Q: The target is a polyketide cyclase from an Acidobacteriota bacterium, possibly a single domain of it: MATVAWAITHSVETNASPAFAWHYLTNIANWDDPPAEFAFRRTVRHRVAWGHAVAGQEPLHWFIREVTPPNAATIEMSLDGAALSFEWRFVGLADGRTRLTQQIVLKGEKADMYLSPVKAAFTANLPNGMNRLATAMANADPSRKSPSSD

The starting nanobody, numbered sequentially, is: QVQLQESGGGLVQPGGSLRLSCAASGLTLRLYLNGWFRQAPGKEREFVAMISAFSTGTDYADSVKGRFTISRDNGKNTVYLQMDSLKPEDTAVYYCAAALPDTKDYRDPSVYKSWGQGTQVTVSS

A model of the two together, with the target as the first chain:
């Protein structure tokens, strides 16, 4: 049962293009707490991706669900009897920038067990974390770096 | 019920190494800020090291920086303290603890809600 226990939404803007932002986000090499090693490679797009931790760490059950390049992606972390979903939308702006919107959702039969630490982790820190990501994407996007003047 | 259990303490000569473990039950350590503290006889409990929720940051007391390393194994739900280049002044009971991930004053023992029973480390010639 997918009962929603808690959710938060935040938006930021990035100079990165929508396509670059989407690919940057869905590339696990750019994640703050990524699986240290993959047992499966290949497919982030349209598929579940599983990661394995480095030796001595629990395998992390991350997957990318509901992928619509370049407009949306959902990344989900499995917990015992619960899930923490990171739902992303990418909207191109008239000036060529991208609005990134993230909704974080805690759901599942046992979601209440995780409520306190999840709220504590994200309520205050989500805006700053998204700003850092937005800046990192912009700095990495070769199409958006300091355009030359004539 | 939440339980934290330290192990790996013992007697070691100066310059030696020990690895402390803190296994948890009743909570998922990666969702919490985890700390190590120590208490020498006749002294207040003092901060040693911290690892943030989701392993995004660490911090150390100046007295142990460069010698001690905190880490977490999420698969074993265990946090570690690797102690190298041990000195007699490191002799203490070592405690692991857990606090909510947004805890600001993590060097203050009073902000931690869950504590282990402690493991003795003795550094002696």
């Amino acid at each position: 049962m997918a009962t929603v226990a808690w959710a938060i939404t935040h938006s930021v803007e990035t100079n990165a293009s929508p396509a670059f932002a989407w690919h940057y986000l869905t590339n696990i090499a750019n994640w703050d707490d990524p699986p240290a090693e993959f047992a499966f490679r290949r497919t982030v797009r349209h598929r579940v991706a599983w990661g394995h931790a480095v030796a001595g760490q629990e395998p992390l059950h991350w997957f990318i669900r509901e992928v619509t390049p370049p407009n949306a992606a959902t990344i989900e972390m499995s917990l015992d009897g619960a899930a923490l979903s990171f739902e992303w939308r990418f909207v191109g702006l008239a000036d060529g920038r991208t609005r990134l919107t993230q909704q974080i959702v805690l759901k599942g039969e046992k979601a209440d067990m995780y409520l306190s630490p999840v709220k504590a982790a994200f309520t205050a820190n989500l805006p700053n974390g998204m700003n850092r990501l937005a800046t990192a994407m912009a700095n990495a996007d070769p199409s958006r770096k300091s355009p030359s003047s004539d | 019920q939440v339980q934290l259990q330290e192990s790996g303490g013992g007697l070691v000569q100066p310059g030696g190494s020990l690895r402390l473990s803190c296994a948890a039950s009743g909570l998922t350590l990666r969702l919490y800020l985890n700390g190590w503290f120590r208490q020498a006889p006749g002294k207040e409990r003092e901060f040693v090291a911290m690892i943030s929720a989701f392993s995004t940051g660490t911090d150390y007391a100046d007295s142990v920086k460069g010698r001690f390393t905190i880490s977490r194994d999420n698969g074993k739900n265990t946090v570690y303290l690797q102690m190298d280049s041990l000195k007699p002044e490191d002799t203490a009971v070592y405690y692991c603890a857990a606090a909510l991930p947004d805890t600001k004053d993590y060097r203050d023992p009073s902000v931690y809600k869950s504590w282990g029973q402690g493991t003795q480390v003795t550094v002696s010639s």

A: All structures and binding outcomes here are predictions, not measurements.

Q: The first trial makes Y32F in the binder's CDR1 and D102N in CDR3. What happens?

A: It ranks worse. Binder Tyr32 originally rests on target Pro117, and Asp102 on target Ala120, both helix residues. The variant cannot be placed reliably, so the cause is unclear. The starting design remains the template for the next swap.

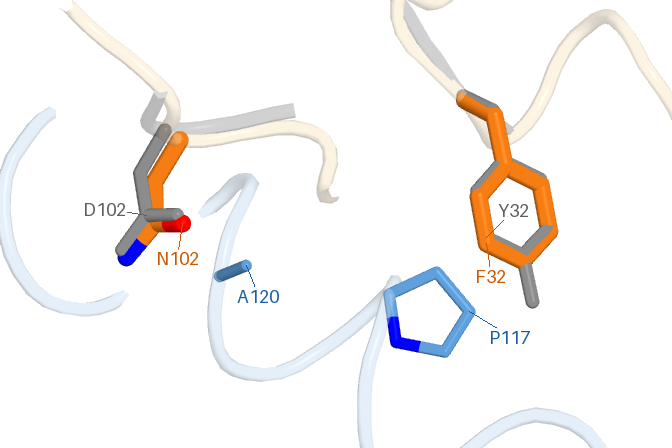
Y32F and D102N overlaid on the earlier pose by target Pro117 and Ala120, with old side chains gray, new ones orange and target residues blue. Only one of the repeated predictions is pictured each time, with dashes for its possible hydrogen bonds; some don't hold up in repeat predictions, and the text doesn't count them.

Q: What about G57R in CDR2?

A: Computed binding goes up, making this the template. Glycine had no steady contact, and arginine only grazes target Pro34 and Val54. The benefit may come from a shifted pose: binder Leu31 gains target Leu79, while framework Ile70 and Arg72 form backbone hydrogen bonds to target Gln57.

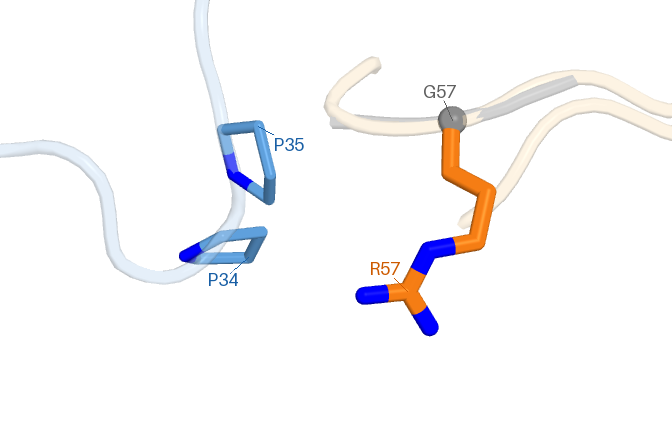
G57R by target Pro34 and Pro35, with the old binder overlaid on the new pose.

Q: And R30Y with L33I, both in CDR1?

A: The pair ranks better and is carried forward. Binder Arg30 hydrogen-bonded to the backbone of target Ser78; tyrosine instead lies against target Leu60, Trp62 and Met77, a nonpolar patch that plausibly suits a ring. Binder position 33 makes no steady contact either way. The pose also shifts, losing framework hydrogen bonds but separating binder Asp73 from like-charged target Glu58, so credit is uncertain.

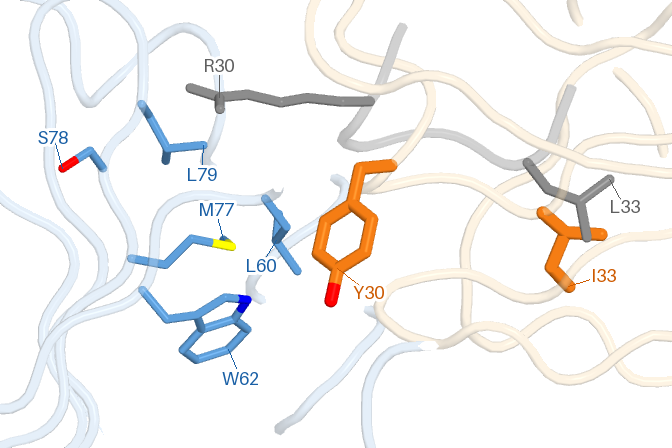
R30Y and L33I with target Leu60, Trp62 and Met77.

Q: How do T56N and R57T in CDR2 fare with D102R?

A: They are strongly disfavored by the calculation. The pose moves, binder positions 56 and 57 lose their light touch on target Asp33, and position 102 leaves target Ala120. No swap can be blamed individually.

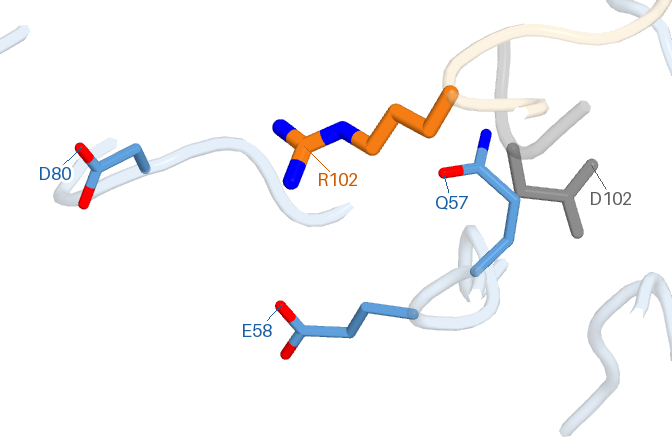
D102R with target Gln57, Glu58 and Asp80, the old binder overlaid on the new pose.

Q: Next, S55G in CDR2 and D105N in CDR3?

A: These are expected to reduce affinity. Binder Ser55 sits against target Asp33, a contact glycine loses as the pose shifts. Binder position 105 has no steady partner before or after.

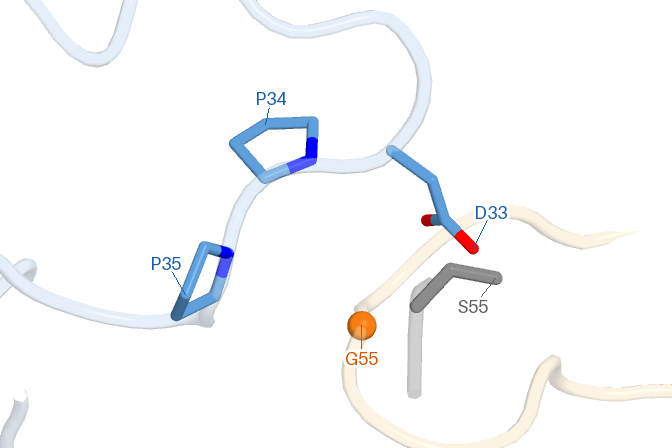
S55G beside target Asp33, Pro34 and Pro35.

Q: What do Y30L, Y32V and CDR3's P101L do?

A: Computed binding falls sharply, and no dependable pose emerges. The binder's tyrosines covered the Trp62 patch and Pro117 on the target, while its Pro101 met target Pro117, Ala120 and Ala121. Reshaping them together may spoil the fit.

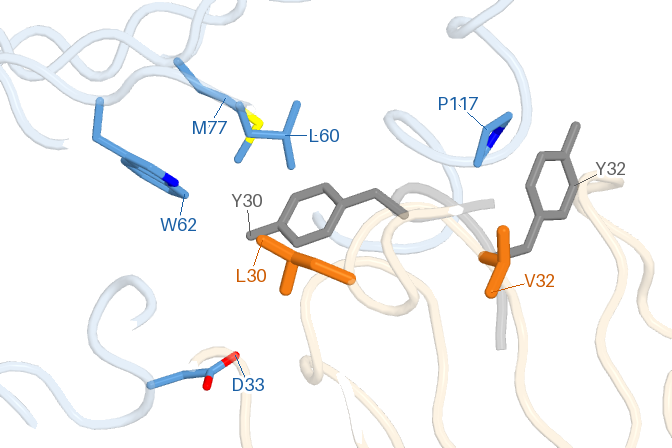
Y30L and Y32V with target Leu60, Trp62, Met77 and Pro117.

Q: And S55G alone?

A: It ranks worse. Contact with target Asp33 again disappears and the pose shifts, so on this template the swap is a setback even without D105N.

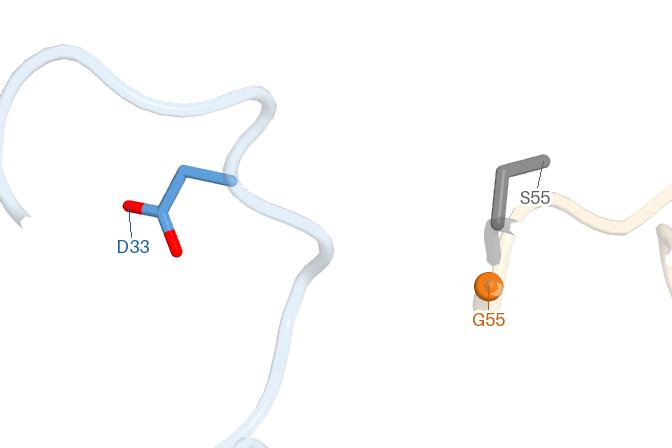
S55G beside target Asp33.

Q: Suppose S55G comes with P101S and D102F?

A: The trio ranks far worse. Its placement is too uncertain to interpret, but besides removing binder Ser55, it replaces CDR3 residues that lay against the target helix around Ala120. Losing proline's rigidity could contribute.

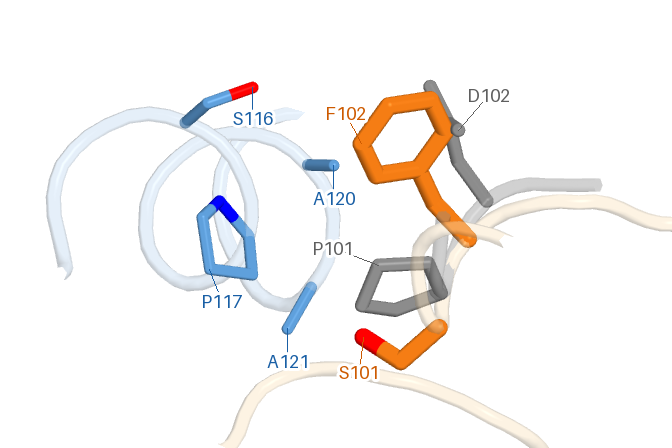
P101S and D102F overlaid on the earlier pose by target Pro117, Ala120 and Ala121.

Q: What of Y30L with S55H?

A: The calculation disfavors them. The smaller leucine keeps target Leu60 and Met77 but loses Trp62, and histidine trades target Asp33 for Leu60. The shifted pose also brings binder Asp73 near target Glu58, where like charges may repel.

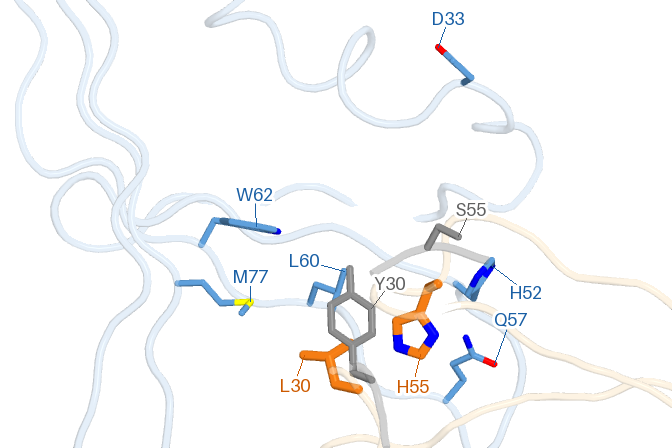
Y30L and S55H with target Asp33, Leu60, Trp62 and Met77.

Q: How about L31V, R57K and P101G?

A: A large drop in affinity is expected, with no trustworthy pose. Binder Leu31 nestled against target Tyr114 and Pro117, Pro101 met the same helix, and Arg57 brushed target Asp33. Shorter side chains at 31 and 101 may leave that helix poorly covered.

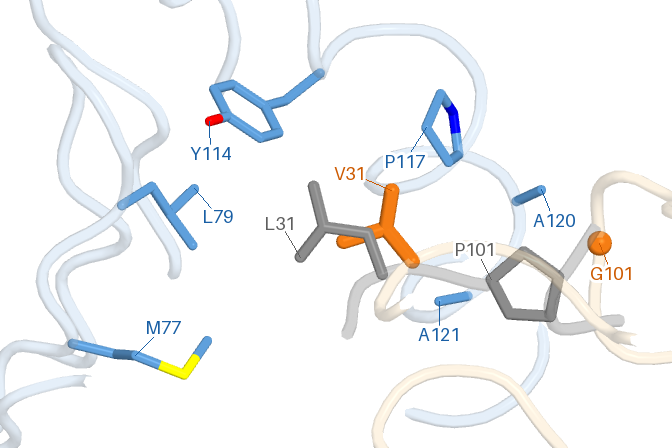
L31V and P101G with target Tyr114, Pro117, Ala120 and Ala121.

Q: And L31Y by itself?

A: Computed binding goes down. The binder adopts a different pose, with tyrosine hydrogen-bonding to target Asp33 and touching Trp62, Met77 and Phe122, instead of Tyr114 and Pro117. Leucine's size probably suits the earlier site better.

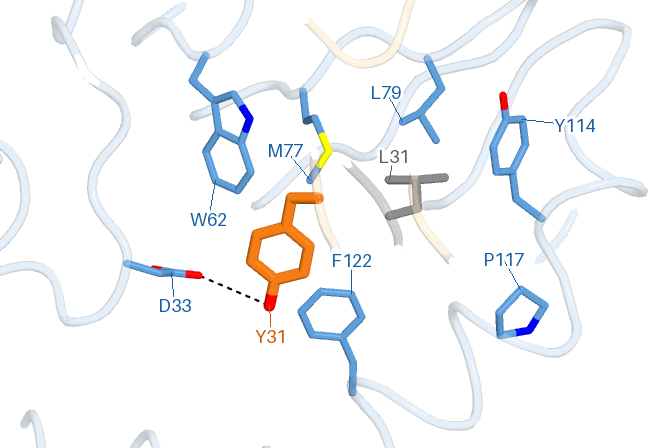
L31Y with target Asp33, Trp62, Tyr114 and Pro117.

Q: What follows from CDR1's T28V and Y32R, plus S55D?

A: The design ranks much worse. In a different pose, binder Arg32 forms a salt bridge with target Asp33 and touches Leu60, giving up tyrosine's contact with Pro117. Binder position 28 grazes target Asp33 rather than Tyr114, and position 55 loses its contact. A new salt bridge does not guarantee a better prediction.

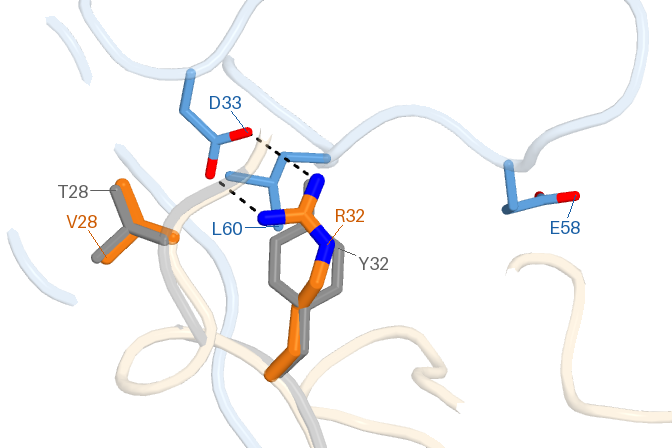
T28V and Y32R with target Asp33, Glu58 and Leu60, the old binder overlaid on the new pose.

Q: Now F54G and T56L in CDR2, with L100G in CDR3?

A: Computed binding drops steeply, and the pose is unresolved. Binder Phe54 sat among target Met77, Leu84, Ala121 and Phe122, Leu100 lay on Pro117 and Ala120, and Thr56 skimmed Asp33. The glycines remove substantial hydrophobic surface, a likely cause.

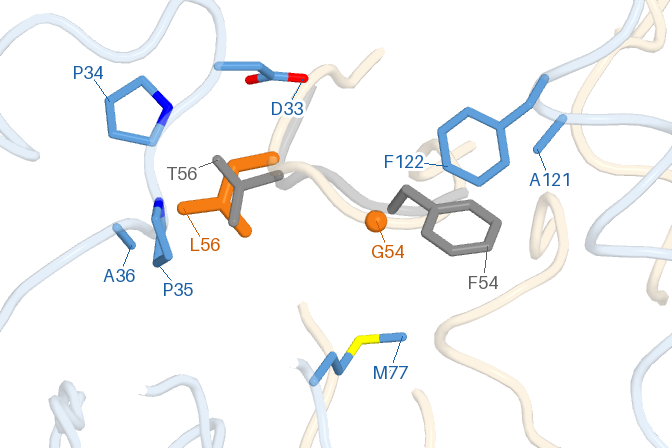
F54G and T56L overlaid on the earlier pose by target Asp33, Met77, Ala121 and Phe122.

Q: What about Y30R and S55G, with K113D in CDR3?

A: This combination is favored by the calculation and becomes the template. Back as arginine, binder position 30 keeps only target Met77. Gly55 lightly touches the target's Asp33–Pro35 loop, and binder position 113 has no steady contact either way. As the pose shifts, binder Ser52 and the Thr56 backbone hydrogen-bond to target Asp33, and Phe54 gains target Trp62. S55G was disfavored alone, so its effect may depend on its companions; none is isolated here.

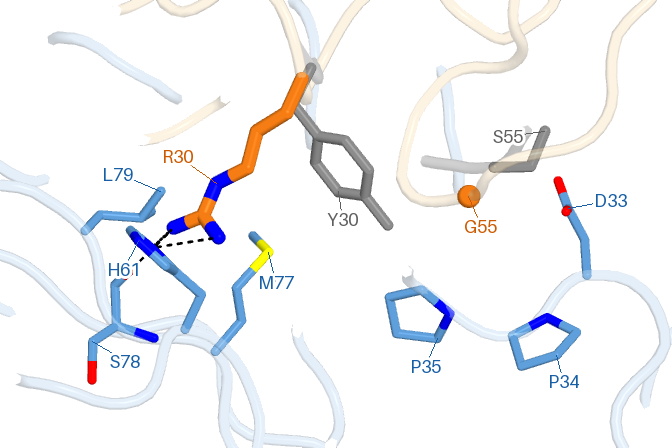
Y30R and S55G with target Asp33, Pro34, Pro35 and Met77.

Q: How does A53K in CDR2 do?

A: It is expected to reduce affinity greatly. Binder Ala53 just brushed target Asp33, and lysine yields no credible pose. Despite its complementary charge, the long side chain may lack room.

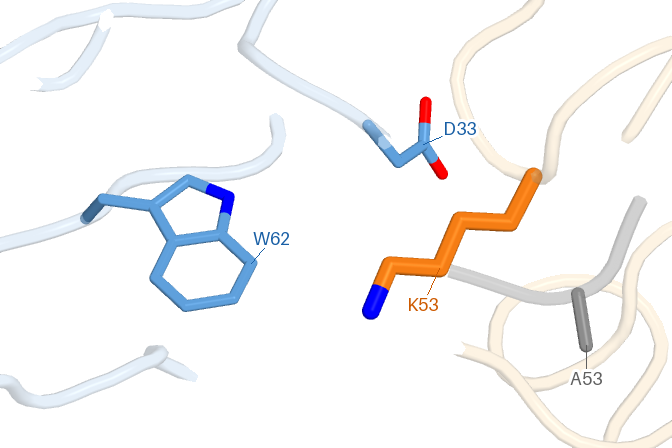
A53K with target Asp33 and Trp62.

Q: And L31R, S52D and F54R?

A: They rank far worse, leaving the placement uncertain. Arginines replace binder Leu31 and Phe54, which occupied largely nonpolar sites, and aspartate replaces a hydrogen-bond partner of acidic target Asp33. Buried charge and repulsion are both plausible penalties.

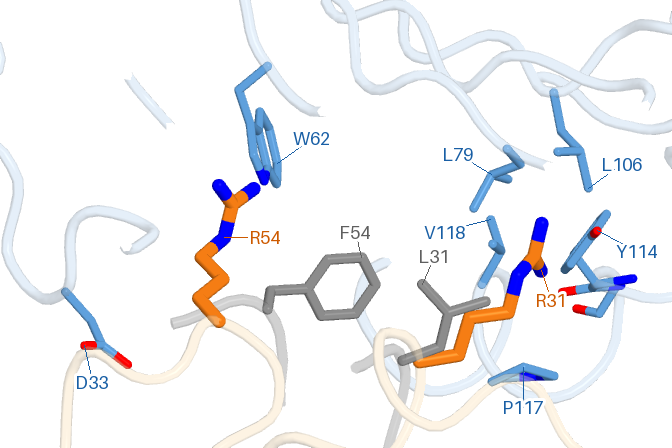
L31R and F54R overlaid on the earlier pose by target Trp62, Leu79, Tyr114 and Pro117.

Q: What does S52F do?

A: Computed binding is about unchanged, and the template stays. Phenylalanine loses serine's hydrogen bond to target Asp33 and finds no steady contact, but binder Thr56 gains a hydrogen bond to that aspartate, perhaps compensating.

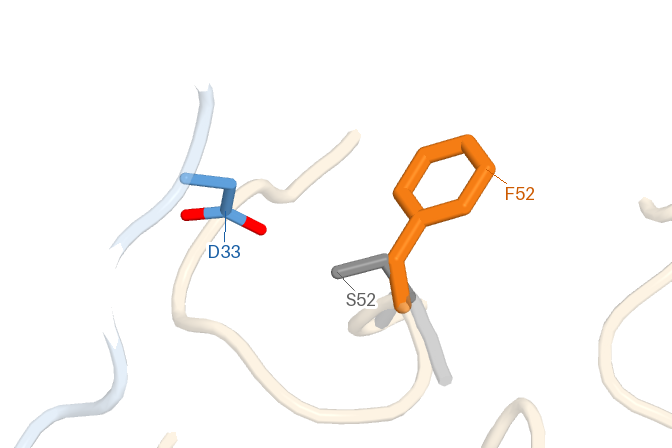
S52F beside target Asp33.

Q: Which design is best overall?

A: The template carrying L33I, S55G, G57R and K113D, with Arg30 restored. It ranks far better than the start, with moderate confidence in its predicted interface.

Its sequence is: QVQLQESGGGLVQPGGSLRLSCAASGLTLRLYINGWFRQAPGKEREFVAMISAFGTRTDYADSVKGRFTISRDNGKNTVYLQMDSLKPEDTAVYYCAAALPDTKDYRDPSVYDSWGQGTQVTVSS

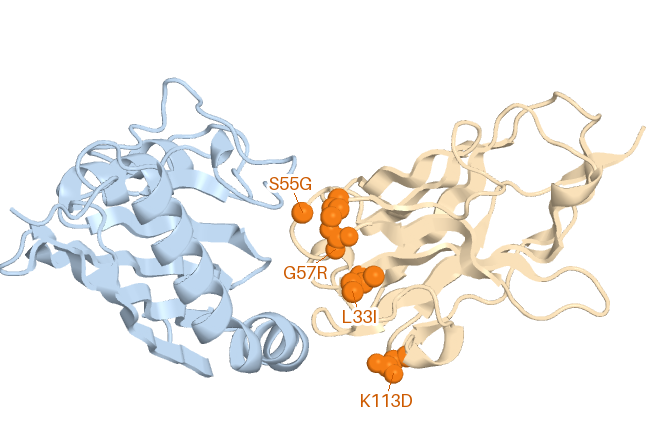
The final complex, target pale blue and binder pale orange, with side chains that differ from the start as orange spheres.

Q: What does this target want from a binder?

A: The predictions favor hydrophobic coverage next to hydrogen bonding. Binder Phe54 supplies a ring among target Trp62, Met77, Leu84, Ala121 and Phe122, and Leu31 a medium aliphatic side chain against Leu79, Tyr114 and Pro117. Binder Tyr32, Leu100, Pro101 and Asp102 cover the target helix around Pro117 and Ala120, although these were only changed in combinations.

Target Asp33 takes hydrogen bonds from binder Ser52 and the backbones of Thr56 and Arg57, while framework Asn74 bonds to target Glu37. Binder position 52 also tolerates phenylalanine, position 30 can be arginine or tyrosine, and glycine at 55 appears to depend on context.

The predictions favor keeping binder position 53 small and avoiding tyrosine at 31. More tentatively, they argue against charging or stripping the hydrophobic side chains, replacing Pro101, or placing acidic residues beside target Asp33.